# Point mutations in an antibody Fv against a Lunatimonas HPt domain protein

A helical methionine stood out among the many charged and polar residues of the site on the target, an HPt domain-containing protein from Lunatimonas. The binder was an antibody Fv. All structures and binding effects described here came from computation, not from measurement.

Target sequence, possibly a single domain of the protein: MESIGRHIDYDKVEEMVEGDEEFRTQLFQAIQVAIRELQDTYAKGIMLKDMDMIRQARHKIKPTLFLFGLETLNRTLSDGKRLMSAGGMDQDFSDHLRSFMGVINELQEELEKFV

Starting Fv: VH: QVQLQESGPGLVAPSQSLSITCTVSGFSLSDKTVNWVRQPPGKGLEWLGMINLRGIATYNSALKSRLSISKDNSKSQVFLKMNSLHTDDTARYYCARLSGDYLDYWGQGTTVTVSS VL: DIVLTQSPASLSASVGETVTITCRASGNIGLYLAWYQQKQGKSPQLLVYYAFLLEDGVPSRFSGSGSGTQYSLKINSLQPDDFGSYYCQHHDNGTTFGGGTKLEIK

The predicted pose of the binder on its target:
């Protein structure tokens, strides 16, 4: 019963690794790589107004969101999807990008504690 | 509100050691990496090193043999020590907070002059 | 190791002009480039992060662009407060700075 990573559901992590410390480290390193790739592709997609790039980024991160319970990041990406669906790509996404980068930075700092 | 403030000796003789303290407020050293950067008079910025939230230090490879960075989380202080000073080490020394990949808050800097 | 090369090293311009400062990376650094402003006698201040996002409080007449190895900082309609030095920066388990660009009033 626990808490309390701001972003990571540690119960889900432990269910997956079952006490295997080498596997735990490998999982956290894999999350770091996936988050960096998301950061690169999603932000670039918005800057270039490239919806295919944005969709690819969202699709690629979905297993990571689910397996590690990344609820805040999932909500942030869902908010972006709703904005883009409602108003298209010809909007100012600066506030959304600042929010997204903030969530990414917090998650990266949380991961850094375990690697 | 985030603040960083450097405190150092001002004037130091060659071959001696430099010790500078960075005191932070508005954030915890267990959550953020802090960097050291110096600037010789009239010149550009030179990165010296950093200490991450776990207390692991990383150094500029050209200066690594003379540098030591440590911290005390309970005092909100980061420490820079540089040995075997030369007059070329005369500079303004800054500490700065890393957020993501960028230095979002800087101290005012402290000037250190290395002279006989 | 990544080397950042800024140009020009110095630049003279008048209030109201538009200027562009460039930063070239020795290898692909993607969007991981920042710009800092340093006014004389002051600490550097973050202007732009992730190549194009303005730090909070930075006027919209500043803009960053670029990706890969070529980056620019554009300053429209120069104000007296904009004169000083500008540095690009990259971080990857350590930090490197460009050599700087001094922007002086003509």
């Amino acid at each position: 019963m626990e808490s309390i990573g701001r972003h990571i559901d540690y119960d889900k992590v432990e269910e997956m690794v079952e006490g295997d410390e080498e596997f735990r480290t490998q999982l956290f390193q894999a999350i770091q790589v996936a988050i960096r790739e998301l950061q690169d592709t999603y932000a670039k997609g918005i800057m270039l107004k490239d919806m295919d790039m944005i969709r690819q980024a969202r699709h690629k991160i979905k297993p990571t969101l689910f397996l590690f319970g990344l609820e805040t990041l999932n909500r942030t990406l869902s908010d972006g999807k709703r904005l883009m669906s409602a108003g298209g790509m010809d909007q100012d996404f600066s506030d959304h990008l600042r929010s997204f980068m903030g969530v990414i930075n917090e998650l990266q700092e949380e991961l850094e504690k375990f690697v | 509100q985030v603040q960083l403030q450097e405190s150092g000796p001002g004037l130091v003789a060659p071959s001696q050691s430099l010790s500078i303290t960075c005191t932070v407020s508005g954030f915890s050293l267990s959550d953020k990496t802090v960097n050291w950067v110096r600037q010789p008079p009239g010149k550009g910025l030179e990165w010296l090193g950093m200490i991450n939230l776990r207390g692991i230090a990383t150094y500029n490879s050209a200066l690594k043999s003379r540098l030591s960075i440590s911290k005390d989380n309970s005092k909100s202080q980061v420490f820079l020590k540089m040995n075997s000073l030369h007059t070329d080490d005369t500079a303004r020394y800054y500490c700065a907070r890393l957020s993501g990949d960028y230095l979002d808050y800087w101290g005012q800097g402290t000037t250190v002059t290395v002279s006989s | 190791d990544i080397v950042l090369t800024q140009s020009p090293a110095s630049l003279s311009a008048s209030v109201g002009e538009t200027v562009t400062i460039t930063c070239r990376a020795s290898g692909n650094i993607g969007l991981y480039l920042a710009w800092y402003q340093q006014k004389q006698g002051k600490s550097p201040q973050l202007l732009v992060y992730y190549a194009f996002l303005l730090e909070d409080g930075v006027p919209s007449r500043f803009s960053g662009s670029g990706s890969g190895t070529q980056y620019s900082l554009k300053i429209n309609s120069l104000q007296p407060d904009d004169f000083g030095s500008y540095y690009c920066q990259h971080h990857d388990n350590g930090t490197t700075f460009g050599g700087g660009t001094k922007l002086e009033i003509k």

Residues were numbered sequentially along each chain, not by an antibody scheme. Binder residues are marked heavy-chain or light-chain, and unmarked residues belong to the target. Each mutant was made from, and compared with, the best design so far, termed the incumbent.

## 1. Light-chain E55A

The predicted interaction with the target benefited from light-chain E55A. Neither glutamate nor alanine at this CDR-L2 position made a lasting contact with the target, so the contacts did not explain the gain. Removing a negative charge may have had a longer-range effect. The mutant became the incumbent.

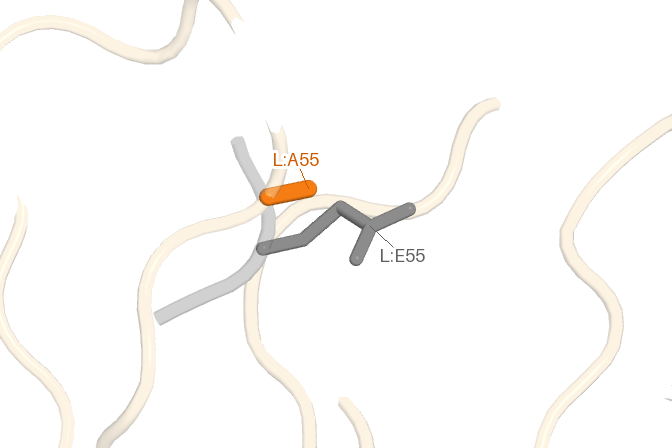
Light-chain E55A, with the old side chain gray and the new one orange; target residues, blue in close-ups, are too distant to appear. The close-ups each come from a single predicted structure, whose polar contacts are dashed; the text goes by what most predictions agree on, which may be fewer bonds.

## 2. Heavy-chain S30T

Computation gave essentially unaltered binding for heavy-chain S30T. Serine at this CDR-H1 position only grazed K113, and threonine did the same. The added methyl group apparently found nothing useful to pack against, and serine was retained.

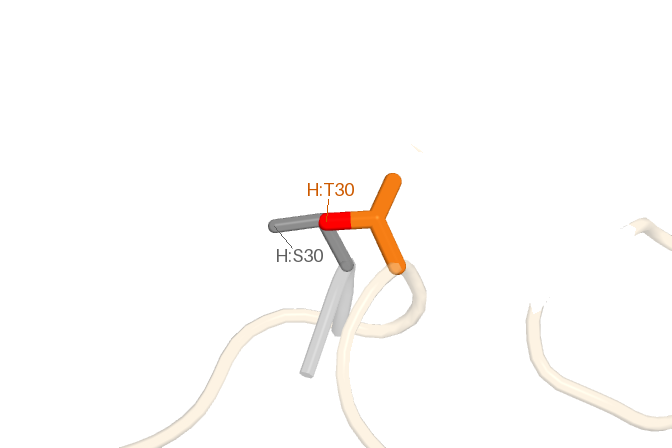
Heavy-chain S30T, with no target residue near enough to be drawn.

## 3. Heavy-chain D101A

If heavy-chain D101A were made, binding would be expected to weaken. The CDR-H3 aspartate formed a salt bridge with R36, whereas alanine had no stable contact. New packing of light-chain L31 against A43 did not make up the difference, which suggested that the charge pair was useful. The incumbent was kept.

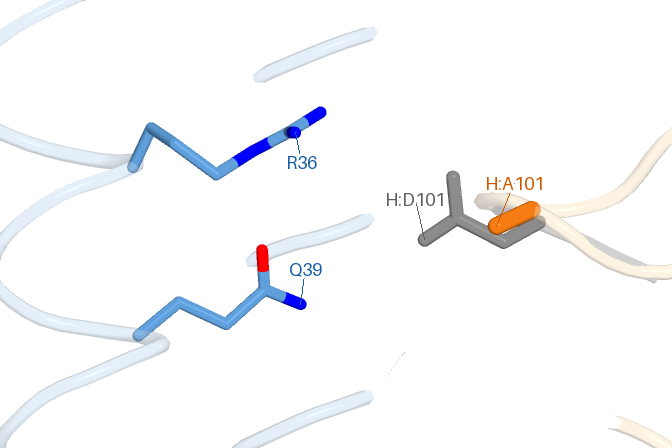
Heavy-chain D101A, shown with target R36 and Q39.

## 4. Heavy-chain S99T

With heavy-chain S99T, the Fv was expected to bind more tightly. Serine and threonine at this CDR-H3 position both merely brushed N105 and E109, leaving the gain without a clear explanation in the contacts. The branched threonine may have steadied the loop or filled space better. The mutation was carried forward alongside light-chain E55A.

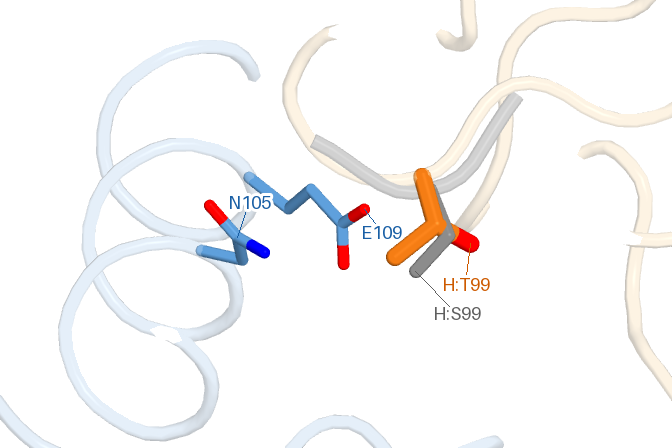
Heavy-chain S99T, shown with target N105 and E109.

## 5. Light-chain Y32D

The takeaway for light-chain Y32D was that predicted binding deteriorated sharply. The CDR-L1 tyrosine lay against R36, Q39 and D40 and hydrogen-bonded to D40, while aspartate held no steady contact. Light-chain Y50 exchanged its hydrogen bonds to Q39 and N105 for a bond to D40, among other shifts. Loss of the ring, compounded by a negative charge near D40, was the likely cause. The mutation was dropped.

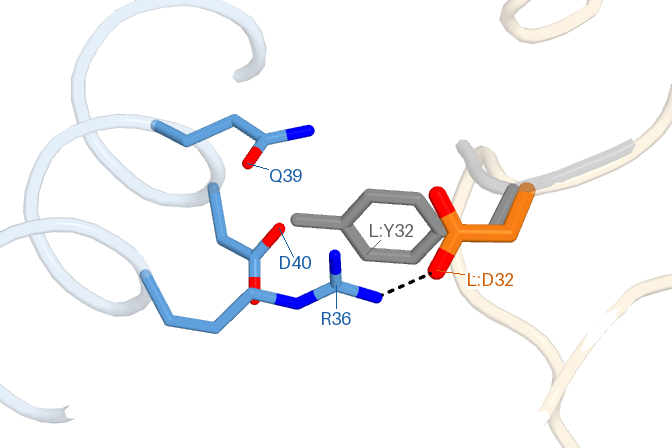
Light-chain Y32D, shown with target R36, Q39 and D40.

## 6. Light-chain Y50N

For this Fv, light-chain Y50N hindered modelled binding. The CDR-L2 tyrosine hydrogen-bonded to Q39 and N105 and rested on M101; asparagine kept only the M101 contact. Heavy-chain Y102 gained a hydrogen bond to N105, and light-chain L53 lost its packing against R98. A small polar amide was probably a poor partner for the nonpolar methionine. The incumbent stood.

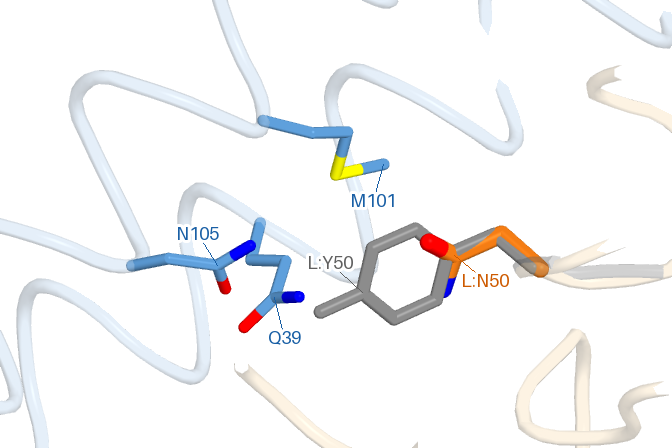
Light-chain Y50N, shown with target Q39, M101 and N105.

## 7. Heavy-chain L53Y

The computed interaction between the target and the heavy-chain L53Y mutant suffered greatly. The CDR-H2 leucine packed against E112 and K113. Tyrosine preserved that packing and added hydrogen bonds to their backbone, while heavy-chain Y102 bonded to N105. The contacts therefore did not account for the loss, although the larger ring may have been hard to accommodate. Leucine was retained.

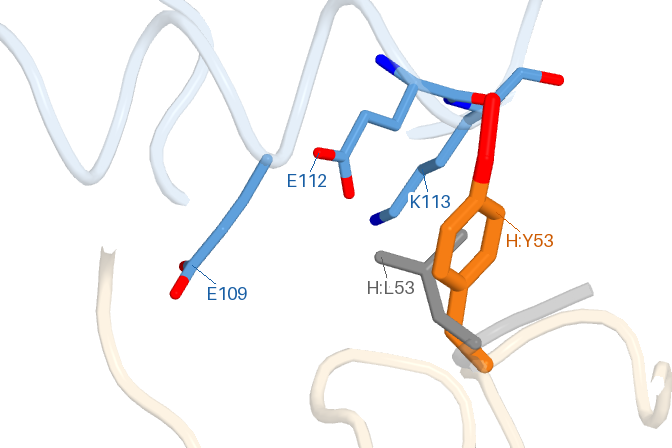
Heavy-chain L53Y, shown with target E109, E112 and K113.

## 8. Heavy-chain K32Y

Much weaker binding was computed for heavy-chain K32Y. The CDR-H1 lysine both lay against E109 and formed a salt bridge with it. Tyrosine kept the packing but could not supply the charge, which was probably the main loss. Elsewhere, heavy-chain Y102 gained a bond to N105 and light-chain L53 lost contact with R98. The mutant was set aside.

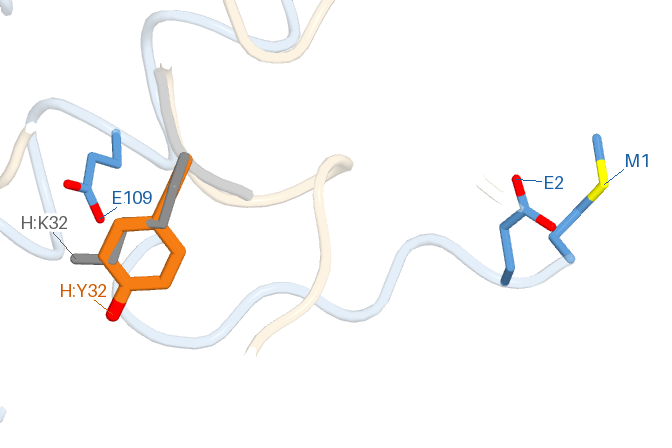
Heavy-chain K32Y, shown with target M1, E2 and E109.

## 9. Heavy-chain L53F

If heavy-chain L53F were made, binding would be severely compromised, according to the prediction. Phenylalanine contacted E112 and K113 as leucine had, and heavy-chain R54 gained a hydrogen bond to the E112 backbone. Again the contacts offered no explanation. Because tyrosine and phenylalanine both fared badly, the bulk or flat shape of the ring seemed a likelier cause than the hydroxyl. Leucine stayed.

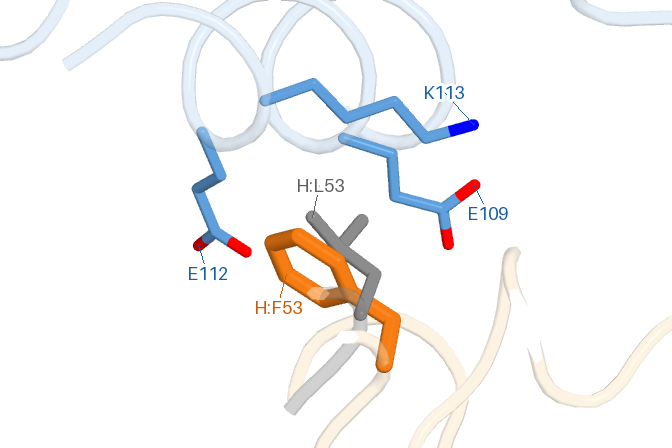
Heavy-chain L53F, shown with target E109, E112 and K113.

## 10. Heavy-chain R54I

With heavy-chain R54I, the Fv was expected to bind less tightly. The CDR-H2 arginine hydrogen-bonded to the backbone of V115, the last residue of the target sequence. Isoleucine packed against K113 instead. A short nonpolar side chain apparently could not replace the reach and hydrogen-bond donors of arginine, and the mutation was not kept.

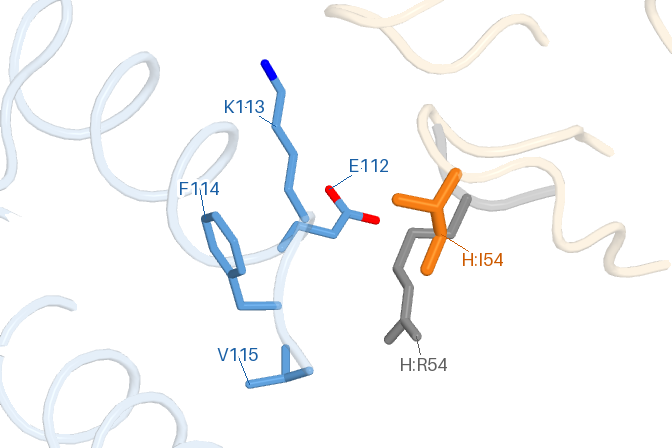
Heavy-chain R54I, shown with target E112, K113, F114 and V115.

## 11. Heavy-chain K32E

For heavy-chain K32E, the finding was a steep deterioration in predicted binding. The mutant could not be placed reliably on the target, so its contacts were unknown. Replacing the lysine that paired with E109 by an acid would plausibly turn attraction into repulsion. The incumbent was unchanged.

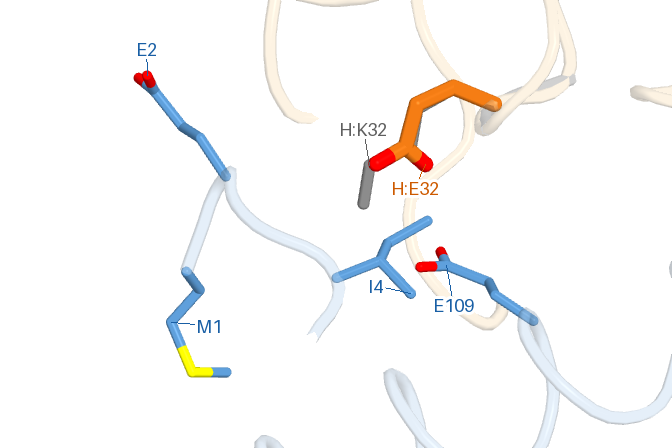
Heavy-chain K32E laid onto the earlier design's pose, shown with target M1, E2, I4 and E109.

## 12. Heavy-chain K32N

In this Fv, heavy-chain K32N strongly hindered computed binding. Asparagine scarcely reached E109, losing both the packing and the salt bridge. Aromatic, acidic and neutral polar replacements had now all fared far worse than lysine, which pointed to a need for a positive charge within reach of E109. Lysine was retained.

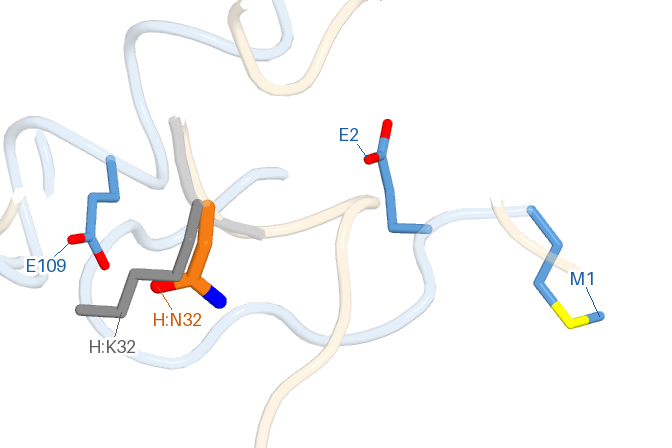
Heavy-chain K32N, shown with target M1, E2 and E109.

## 13. Light-chain A55E

The modelled interaction with the target suffered under light-chain A55E, which restored the starting residue. As before, neither side chain engaged the target steadily. The result agreed with the first mutant and showed that the preference for alanine, still unexplained by contacts, persisted with heavy-chain T99 present. Alanine stayed.

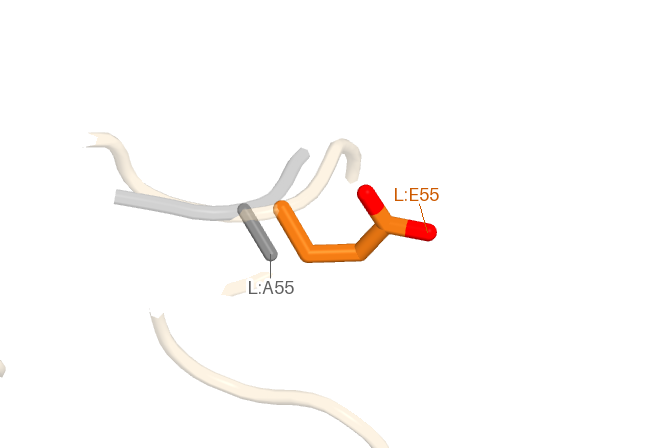
Light-chain A55E, with no target residue near enough to be drawn.

## 14. Light-chain L53V

Computation gave weaker binding for light-chain L53V. The CDR-L2 leucine spanned L97 and R98, whereas the shorter valine reached only L97. Nearby, light-chain Y50 lost its hydrogen bonds to Q39 and N105, although light-chain Y49 gained packing against M101 and heavy-chain Y102 bonded to N105. The extra length of leucine probably helped to seat this loop, and the incumbent was kept.

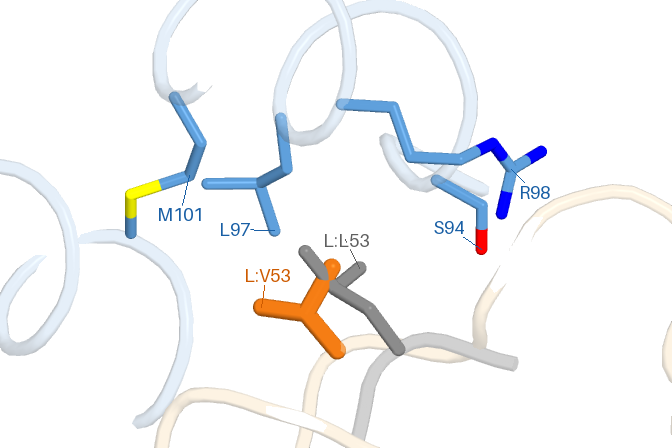
Light-chain L53V, shown with target S94, L97, R98 and M101.

## 15. Heavy-chain Y102L

If heavy-chain Y102L were made, binding would be expected to fall substantially. The CDR-H3 tyrosine only skimmed N105, and leucine made no steady contact. The effects spread further, however: light-chain Y50 lost its bond to N105 and shifted to the Q39 backbone and A43, while light-chain L53 left R98. The tyrosine may therefore have supported the neighboring light-chain loop. It was retained.

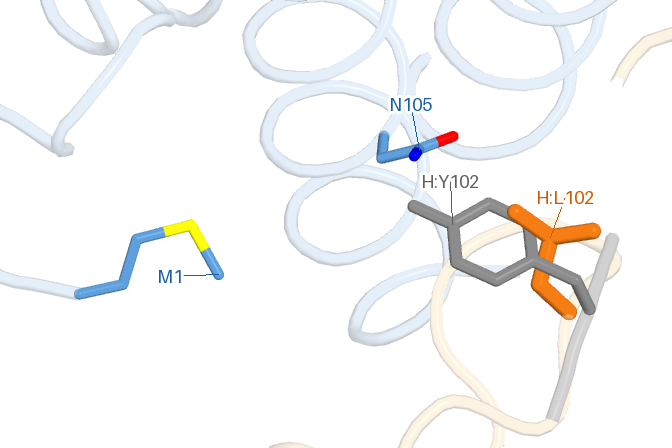
Heavy-chain Y102L, shown with target M1 and N105.

## 16. Light-chain Y32A

With light-chain Y32A, the Fv was predicted to bind less tightly. Alanine gave up the packing against R36, Q39 and D40 and the hydrogen bond to D40, and neighboring contacts rearranged. The penalty was smaller than for aspartate, consistent with one cost for removing the ring and another for placing an acid near D40. The mutant was not adopted.

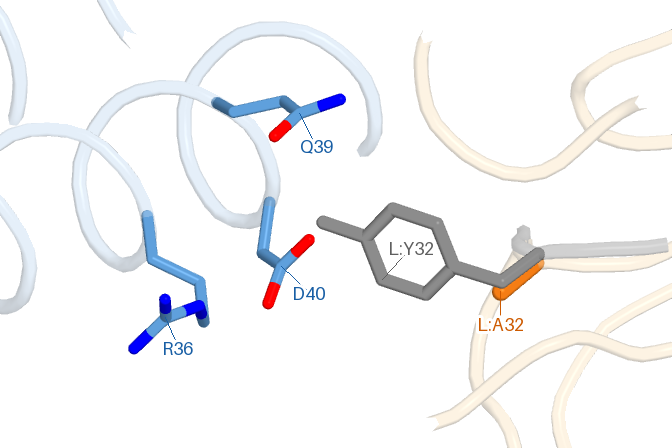
Light-chain Y32A, shown with target R36, Q39 and D40.

## 17. Heavy-chain D31V

The result for heavy-chain D31V was that modelled binding deteriorated greatly. The CDR-H1 aspartate formed a salt bridge with K113, whereas valine made only glancing contact with E109 and K113. A nonpolar side chain probably left the target lysine without a partner and offered little packing in return. Aspartate stayed.

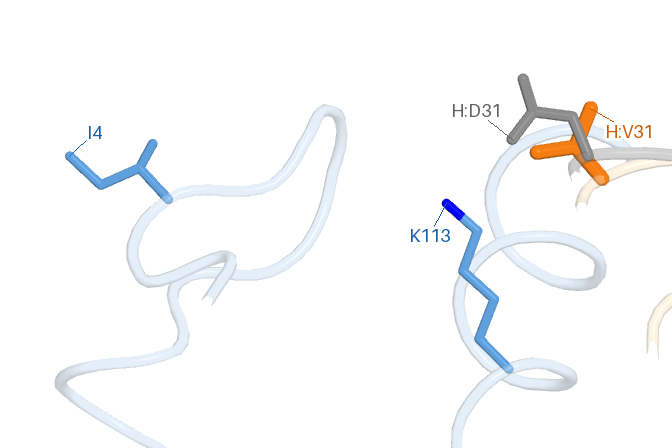
Heavy-chain D31V, shown with target I4 and K113.

## 18. Light-chain Y50I

For this Fv, light-chain Y50I helped predicted binding. Isoleucine gave up the tyrosine's hydrogen bonds to Q39 and N105 but packed against L97 as well as M101. Light-chain Y49 also settled against M101, light-chain L31 reached K44, and heavy-chain Y102 bonded to N105.

Asparagine at this position had lost the same hydrogen bonds, also let heavy-chain Y102 bond to N105, and yet fared worse. Better nonpolar coverage of L97 and M101 was thus the likelier source of the gain. The mutant became the incumbent.

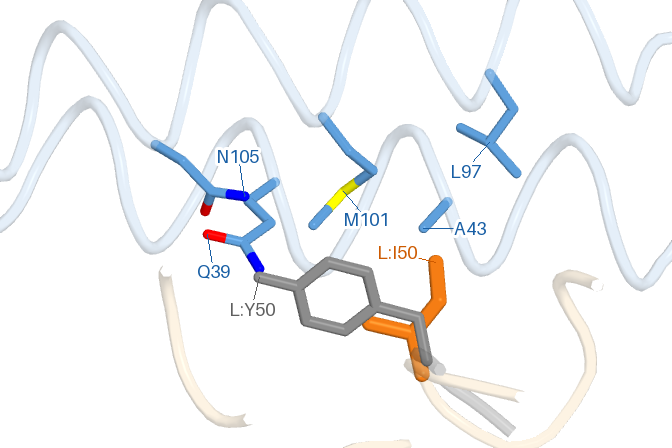
Light-chain Y50I, shown with target Q39, A43, L97, M101 and N105.

## The final design and the target's preferences

The best design combined light-chain E55A, heavy-chain S99T and light-chain Y50I. It was predicted to bind far better than the starting Fv, and its interface was modelled with confidence.

Final Fv: VH: QVQLQESGPGLVAPSQSLSITCTVSGFSLSDKTVNWVRQPPGKGLEWLGMINLRGIATYNSALKSRLSISKDNSKSQVFLKMNSLHTDDTARYYCARLTGDYLDYWGQGTTVTVSS VL: DIVLTQSPASLSASVGETVTITCRASGNIGLYLAWYQQKQGKSPQLLVYIAFLLADGVPSRFSGSGSGTQYSLKINSLQPDDFGSYYCQHHDNGTTFGGGTKLEIK

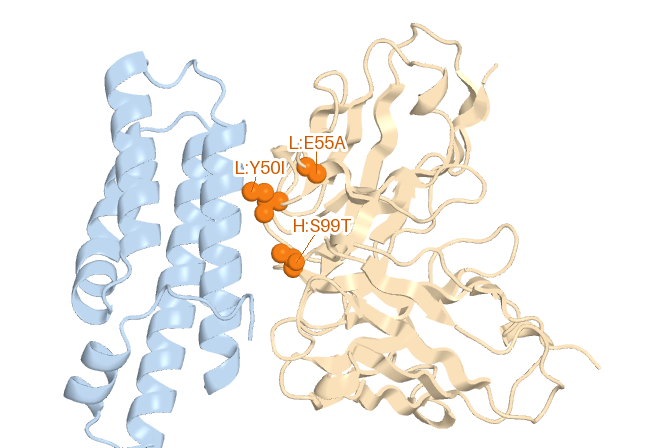
The final complex, with the target pale blue, the binder pale orange and the side chains that differ from the start as orange spheres.

On the charged parts of the site, the predictions favored complementary charges: heavy-chain D31 against K113, heavy-chain K32 against E109 and, with a smaller penalty for its loss, heavy-chain D101 against R36. Near the target's C-terminus, they preferred aliphatic heavy-chain L53 against E112 and K113, and a long hydrogen-bond donor, heavy-chain R54, for the V115 backbone.

Around L97 and M101, they favored nonpolar side chains of sufficient reach, namely light-chain I50 and light-chain L53. Light-chain F52 and light-chain L31 covered nearby M47 but were never varied. Tyrosine was preferred at light-chain position 32, across R36, Q39 and D40, and at heavy-chain position 102, beside N105. Threonine was favored over serine at heavy-chain position 99, where it ultimately packed against N105, and alanine over glutamate at light-chain position 55.

The predictions disfavored broken salt bridges, aromatic rings at heavy-chain position 53, an acid at position 32 of either chain, and small polar or shortened side chains facing L97 and M101. Added hydrogen bonds alone were a poor guide to predicted binding, which tended instead to reward side chains matched in charge, size and polarity to the surface they faced.